# Nanobody mutations at the helix and loop surface of a Uma2 family endonuclease

The binder covers a largely nonpolar surface of a Uma2 family endonuclease from the PVC group, where the end of a helix and its following loop lie beside a proline-containing stretch near the C-terminus. The binder is a 120-residue nanobody. All structures are computed, and every change in binding described here is a prediction rather than a measurement.

Target: MPSLLDKEPVRRAALKVTVDQYHAMGAAGVISERTELLRGVIVEKMGKSPLHSCACQIIHDLMLAIIPTGLQLRRGQPITLEDSEPEPDLALVEGGPADFLHRHPSSALLVVEVAVSSEDLDREKAAIYASGGIPEYWLVLPAERRVEVHLAPQNGAYTTVRPLGEAEALQPAALPGTSIPVRSILPP

Starting nanobody: QVQLQESGGGLVQPGGSLRLSCTASESISSFLIIGWYRQISGKERELVARIWTGTGRTDYSDSVKGRFTITRDNTKNTVYLQMNSLKRGDTAVYYCNAVAIIRDRLQHIWGQGTQVTVSS

The predicted pose of the binder on its target:
Amino acid sequence: MPSLLDKEPVRRAALKVTVDQYHAMGAAGVISERTELLRGVIVEKMGKSPLHSCACQIIHDLMLAIIPTGLQLRRGQPITLEDSEPEPDLALVEGGPADFLHRHPSSALLVVEVAVSSEDLDREKAAIYASGGIPEYWLVLPAERRVEVHLAPQNGAYTTVRPLGEAEALQPAALPGTSIPVRSILPP
Amino acid sequence: QVQLQESGGGLVQPGGSLRLSCTASESISSFLIIGWYRQISGKERELVARIWTGTGRTDYSDSVKGRFTITRDNTKNTVYLQMNSLKRGDTAVYYCNAVAIIRDRLQHIWGQGTQVTVSS
Repeated sequence: MPSLLDKEPVRRAALKVTVDQYHAMGAAGVISERTELLRGVIVEKMGKSPLHSCACQIIHDLMLAIIPTGLQLRRGQPITLEDSEPEPDLALVEGGPADFLHRHPSSALLVVEVAVSSEDLDREKAAIYASGGIPEYWLVLPAERRVEVHLAPQNGAYTTVRPLGEAEALQPAALPGTSIPVRSILPP
Repeated sequence: QVQLQESGGGLVQPGGSLRLSCTASESISSFLIIGWYRQISGKERELVARIWTGTGRTDYSDSVKGRFTITRDNTKNTVYLQMNSLKRGDTAVYYCNAVAIIRDRLQHIWGQGTQVTVSS
């Protein structure tokens, strides 16, 4: 019932699922693999529109071509944080695949979320990533032809938020000296 | 449009050295990455060495680390591959490659290739 969850006292009283419990539920096959854990709440992932999928593919292909050895680009894979396990559209992570054979990464150099129909949820994720100490978070808004760059996480929030339009450029902190036009990561 | 021209390939004995050159028709500082790949007969192209033009950071494949050195000369729009201690397994066609954003899309630009043959 959507109206029940709209009430703050109910949300406060709701049982929170820990990361360990979430993993146990997954191993037991009692929850869908199409979920994320956000602040102790198991949420279903929304279906991916053509616009979302296209933008993700463009960003992935561009980033994959320019990241140096020793970094990997993960797509739709979990990051394990203290009270959450989001599955960002893209994450730039140190190391190789075998480093995460037994557990998901607990950090990333950059997280990217492409928001088409999930913008409000992806904005709420900013606080989750900031609490996890993720130094850079991109909220990509392909329908609006812009990116919000979130930087300098402190006390559960990003203290710098830079809106960038099509004519401006991304400068990933993990790739110093690299300038990527916003237009180049958006669908035509 | 953008063109890359390799030179410097040839026949060399094991243990020998060669220096490859790649000259771009535009400033190499306008690329994101420039470097070298090779194609050993019967295999797919593989990375040899590359340089990020913004920082000068370099990457090398494990098979060439310590033997090959990539350098650049921005004033000549040229990148070099110094190949030392050459082995028979280094025999390949060597391709210059640049990664650039052109008309708002990432593109790979390839040279025509230069043959390196290591044979006694």

Numbering runs sequentially along each chain, with no antibody scheme. Initially, the nanobody's CDR1 meets target I66, CDR2 lies along target I66 to T69 and P176, and CDR3 reaches target L62, A65 and the segment from I180 to L186. Each variant is built on and compared with the reference, the best design up to that point.

## CDR2 around target P68

W52L, in CDR2, gives a large predicted loss. Binder W52 rests against target P68 and hydrogen-bonds to the backbone of I66, whereas the leucine variant has no reliably modelled binding mode. Leucine lacks both the indole NH and the broad ring that suits proline, and either may matter.

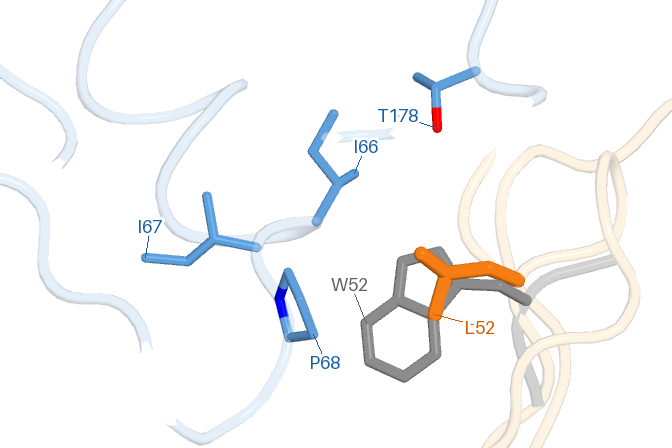
W52L near target I66, I67, P68 and T178, with the old side chain gray, the new one orange and target residues blue. In every panel, a dashed line is a polar contact in that particular model; the text counts only contacts that most of the models share.

R57L, further along CDR2, leaves computed binding about level. Leucine touches target P68 as arginine does, suggesting that this contact needs no charge. Binder R50 and D59 lose hydrogen bonds to the target backbone at I67 and T69, at no evident net cost.

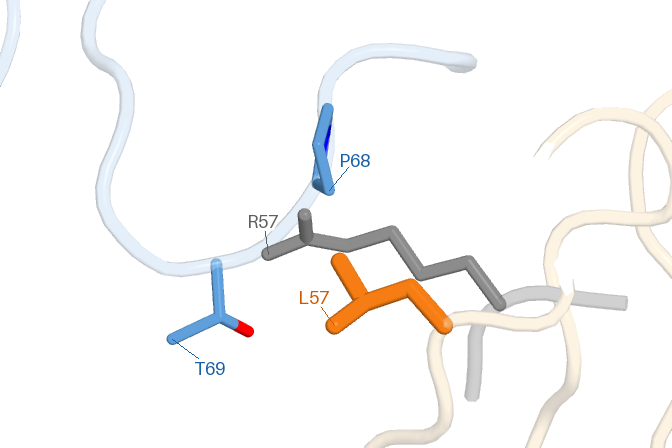
R57L beside target P68 and T69.

## CDR3 at the C-terminal segment

R105H is predicted to bind worse. Binder R105 hydrogen-bonds to the backbone of target R183 and L186, while histidine keeps no consistent contact. The shorter side chain probably cannot reach the carbonyls available to a long, flexible donor.

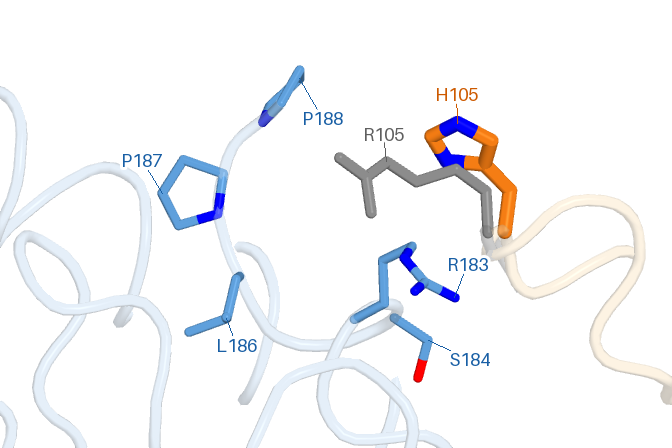
R105H with target R183, S184, L186, P187 and P188.

With R105F, computed binding goes down sharply. The arginine's backbone hydrogen bonds are impossible for a phenyl ring, and the complex is no longer modelled with confidence. Both replacements point to a need for reach and hydrogen-bond donors.

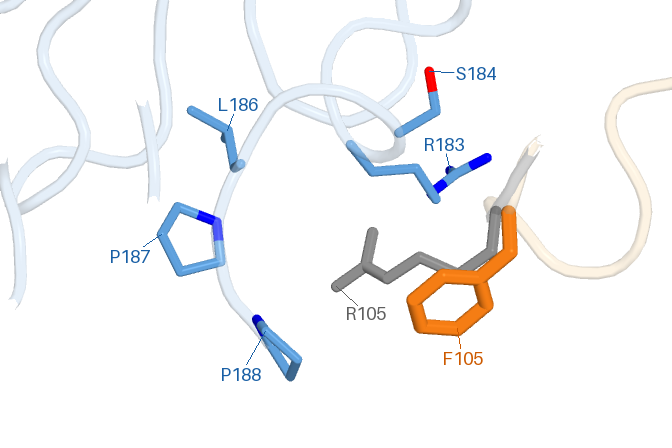
R105F with target R183, S184, L186, P187 and P188.

D104V, at the adjacent position, strongly underperforms in silico. Binder D104 lies against target R183 and forms a salt bridge with it; with valine, the nanobody's placement becomes uncertain. A short hydrocarbon side chain presumably offers nothing in exchange for that polar interaction.

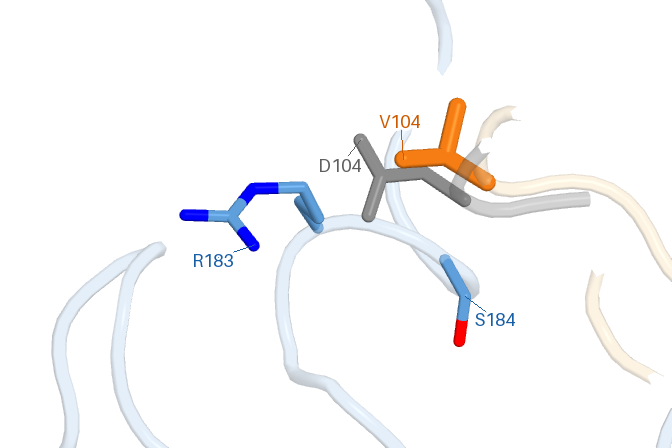
D104V beside target R183 and S184.

## The central patch at target I66 and P68

R57F makes little difference to predicted binding. Phenylalanine takes over the arginine's contact with target P68, so charged, aliphatic and aromatic side chains all appear acceptable at this CDR2 position.

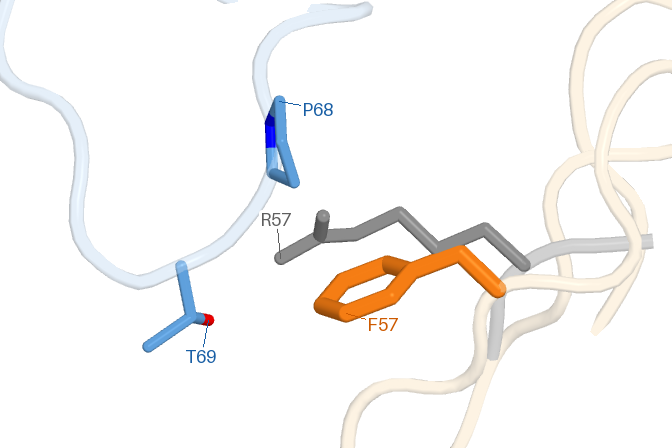
R57F beside target P68 and T69.

Predicted binding is weaker with V99L, in CDR3. Binder V99 only grazes target I66, and the leucine variant yields no dependable docked structure. The larger side chain may crowd the interface or disturb the loop, but so faint an original contact does not establish a cause.

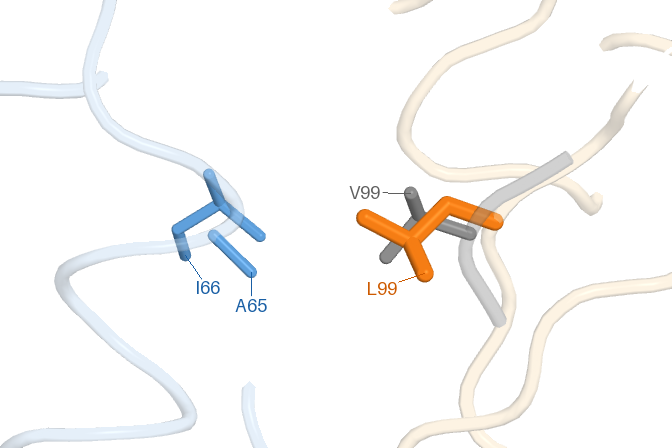
V99L near target A65 and I66.

L32I, in CDR1, gives a predicted gain and becomes the reference. Binder L32 skims target I66, T178 and S179, whereas isoleucine sits firmly against I66 and T178. Branching nearer the backbone seems to fit this surface better. The gain comes despite the loss of hydrogen bonds from binder R50 to target I67 and from binder D59 to target T69.

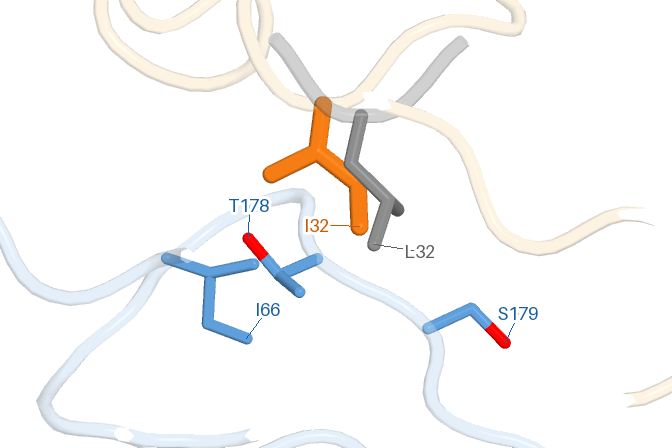
L32I with target I66, T178 and S179.

On this new reference, W52I is predicted to bind much worse. The binder's tryptophan now lies against target I67 as well as P68 and still hydrogen-bonds to the I66 backbone. Isoleucine leaves no trustworthy model of the complex, reinforcing the inference that hydrophobicity alone cannot replace the indole.

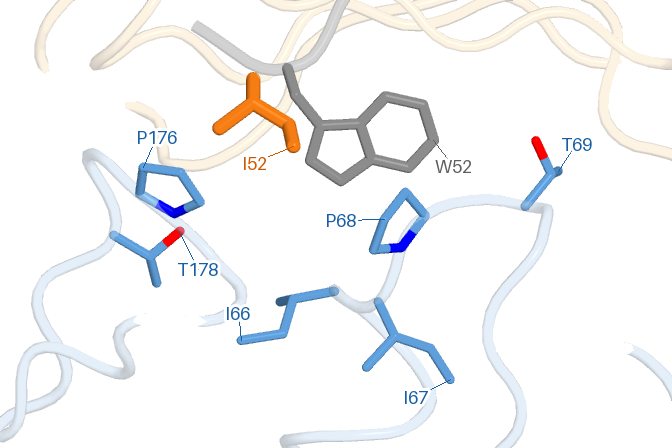
W52I among target I66, I67, P68, T69, P176 and T178.

## The flanks at target R183 and P176

D104Y leaves predicted binding essentially unchanged, and aspartate is retained. The salt bridge to target R183 disappears, but tyrosine lies against P181 and R183, and its backbone hydrogen-bonds to S184. Binder D59 also regains a hydrogen bond to target T69. The salt bridge thus seems replaceable by a residue that supplies other contacts, which valine apparently cannot do.

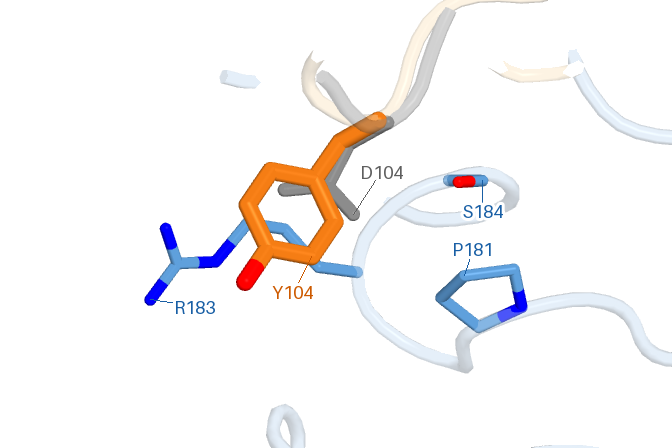
D104Y with target P181, R183 and S184.

T55S, in CDR2, outperforms the reference in silico and replaces it, so later variants contain L32I/T55S. Threonine presses against target P176, while serine makes only light contact, and binder D59 recovers a hydrogen bond to target T69. Removing the methyl group may let CDR2 settle more comfortably.

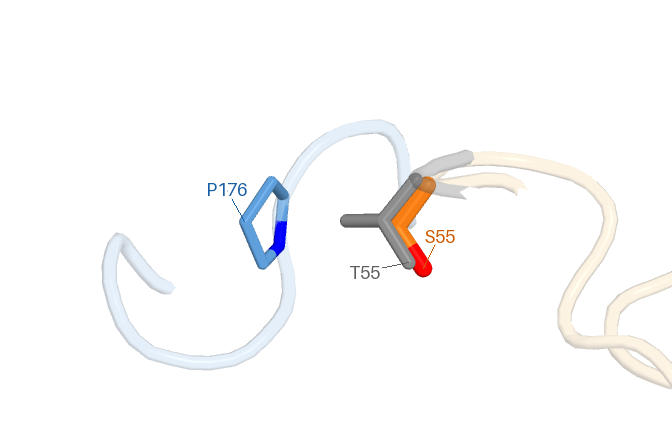
T55S beside target P176.

## CDR1 and CDR2 between the target's loops

W52L, repeated in this background, gives a predicted loss, though a smaller one than before. Leucine keeps contact with target P68 but loses the tryptophan's hydrogen bond to the I66 backbone. Binder R50 and D59 gain hydrogen bonds to the backbone of target I67 and T69, which evidently do not compensate.

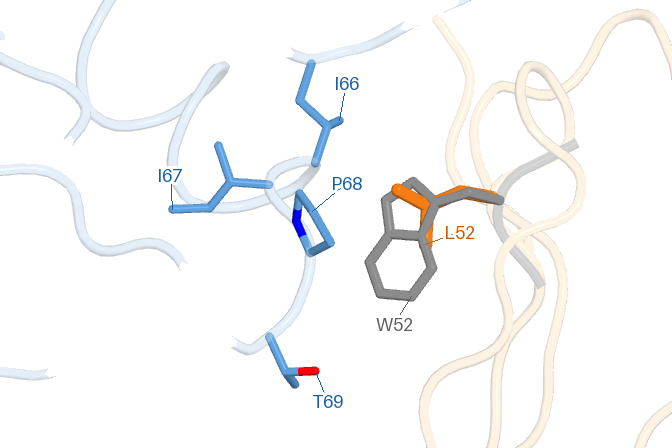
W52L with target I66, I67, P68 and T69.

I32H makes predicted binding far weaker. Histidine touches target I66 just as isoleucine does, and binder I101 even adds contact with target L62, so the contacts do not account for the result. A polar, flat ring may be a poor partner for this nonpolar spot.

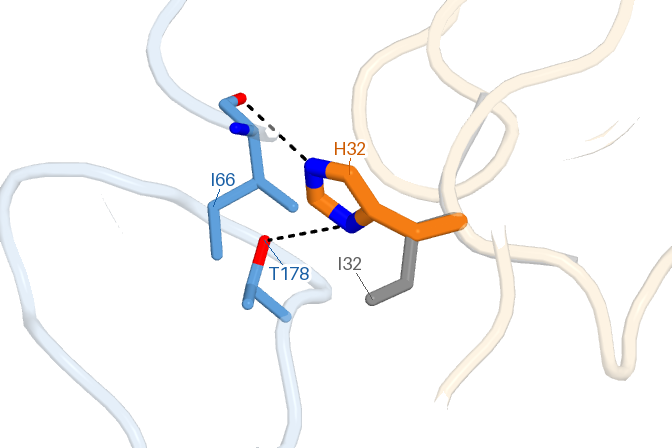
I32H near target I66 and T178.

Computed binding goes down with S55I. Isoleucine makes fuller contact with target P176 than serine does, but binder D59 loses its hydrogen bond to target T69. Together with the threonine result, this suggests that branched bulk here shifts CDR2 unfavorably.

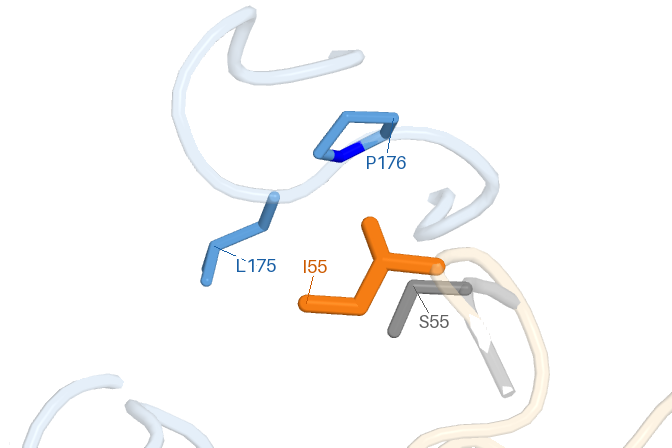
S55I beside target L175 and P176.

I33T, in CDR1, is about neutral in silico. Binder I33 rests against target I66, while threonine has no persistent target contact. Binder R50 and D59 gain hydrogen bonds to the backbone of target I67 and T69, possibly offsetting the lost nonpolar contact.

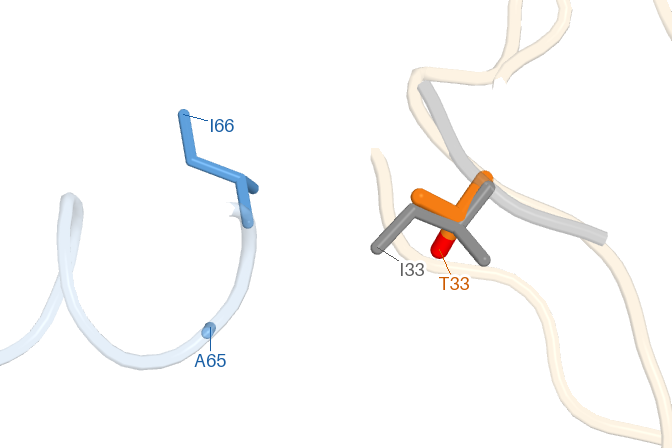
I33T near target A65 and I66.

G54N, in CDR2, underperforms in silico. Glycine only brushes target P176 and G177, whereas asparagine lies against G177 and hydrogen-bonds to its backbone. These added contacts do not explain a loss; the loop may depend on glycine's small size or backbone freedom.

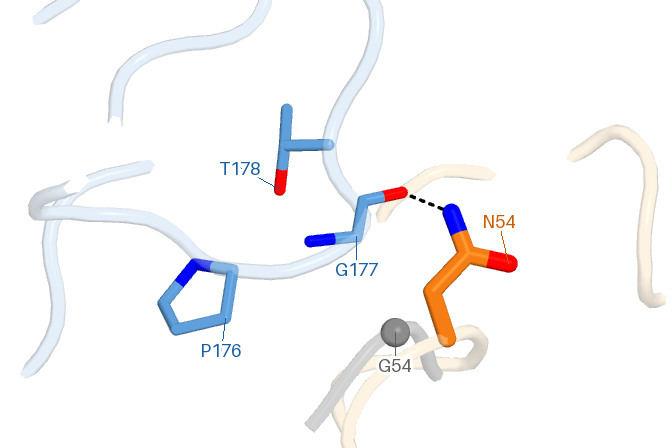
G54N with target P176, G177 and T178.

I33M is predicted to bind worse. The binder isoleucine's firm contact with target I66 gives way to glancing contacts with A65 and I66. Methionine is longer, unbranched and more flexible, and may fit this space poorly.

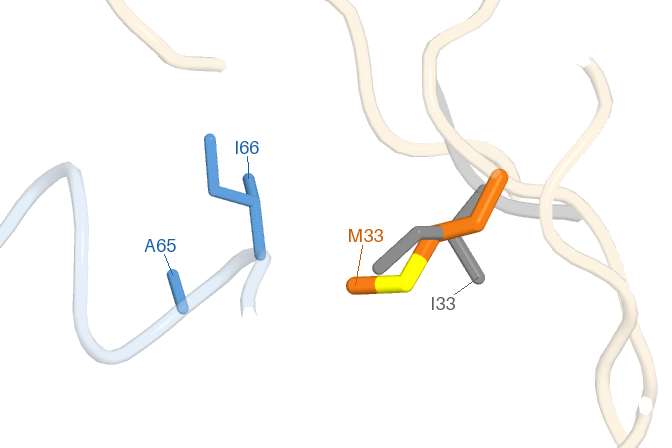
I33M near target A65 and I66.

With I33V, computed binding goes up, and the variant becomes the reference. Valine gives up the contact with target I66 and only just reaches A65. However, binder R50 hydrogen-bonds to the target I67 backbone, and binder D59 gains contact with target P68 and a hydrogen bond to the T69 backbone. A smaller residue may let CDR2 close in. Threonine restores the same hydrogen bonds without a gain, so valine's nonpolar character probably contributes too.

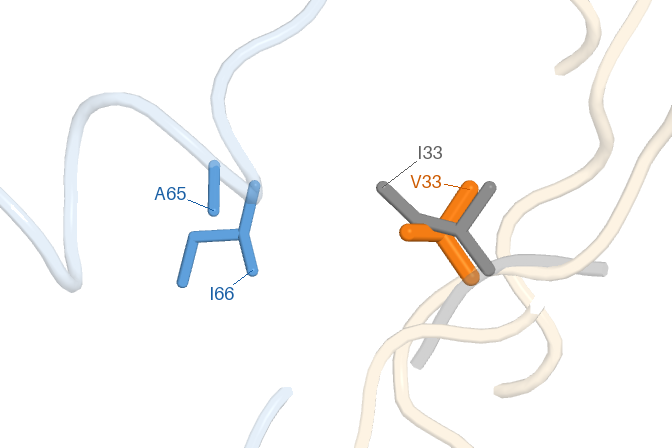
I33V near target A65 and I66.

## The resulting complex

The best design overall is L32I/I33V/T55S. It is predicted to bind far better than the starting nanobody, and its interface is modelled with confidence.

Final nanobody: QVQLQESGGGLVQPGGSLRLSCTASESISSFIVIGWYRQISGKERELVARIWTGSGRTDYSDSVKGRFTITRDNTKNTVYLQMNSLKRGDTAVYYCNAVAIIRDRLQHIWGQGTQVTVSS

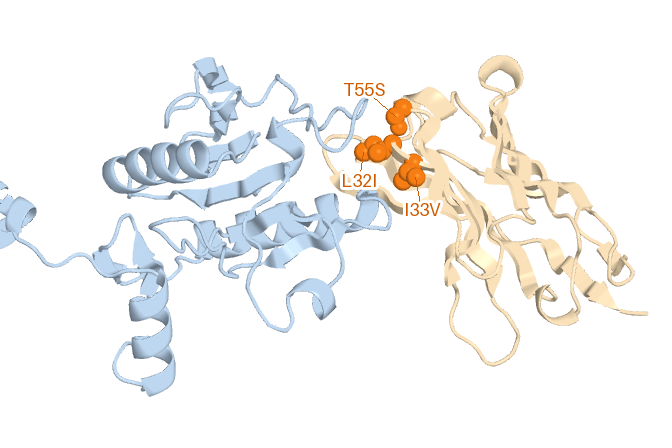
The whole final complex, with the target pale blue, the binder pale orange and side chains that differ from the start shown as orange spheres.

## What the target wants from a binder

The predictions favor an indole at binder position 52, covering target I66 to P68 and hydrogen-bonding to the I66 backbone. Binder R50, R57 and D59 add backbone hydrogen bonds along the same target loop in the final model, although position 57 tolerates leucine or phenylalanine. Near target I66, compact, β-branched nonpolar residues fare best: I32, V33 and V99. Beside target P176 and G177, the binder does best with small residues, G54 and S55.

In CDR3, binder I101 and L106 provide nonpolar contact with target L62, A65, I180 and P181, but neither is varied here. Position 104 accepts an aspartate that pairs with target R183 or a tyrosine that lies against it. Arginine is preferred at 105, although its hydrogen bonds are not among the final model's steady contacts.

The predictions argue against aliphatic replacements for W52, histidine at 32, methionine at 33, valine at 104, histidine or phenylalanine at 105, and added bulk at 54, 55 or 99. On this surface, small adjustments of side-chain shape improve computed binding, while extra contacts alone often do not.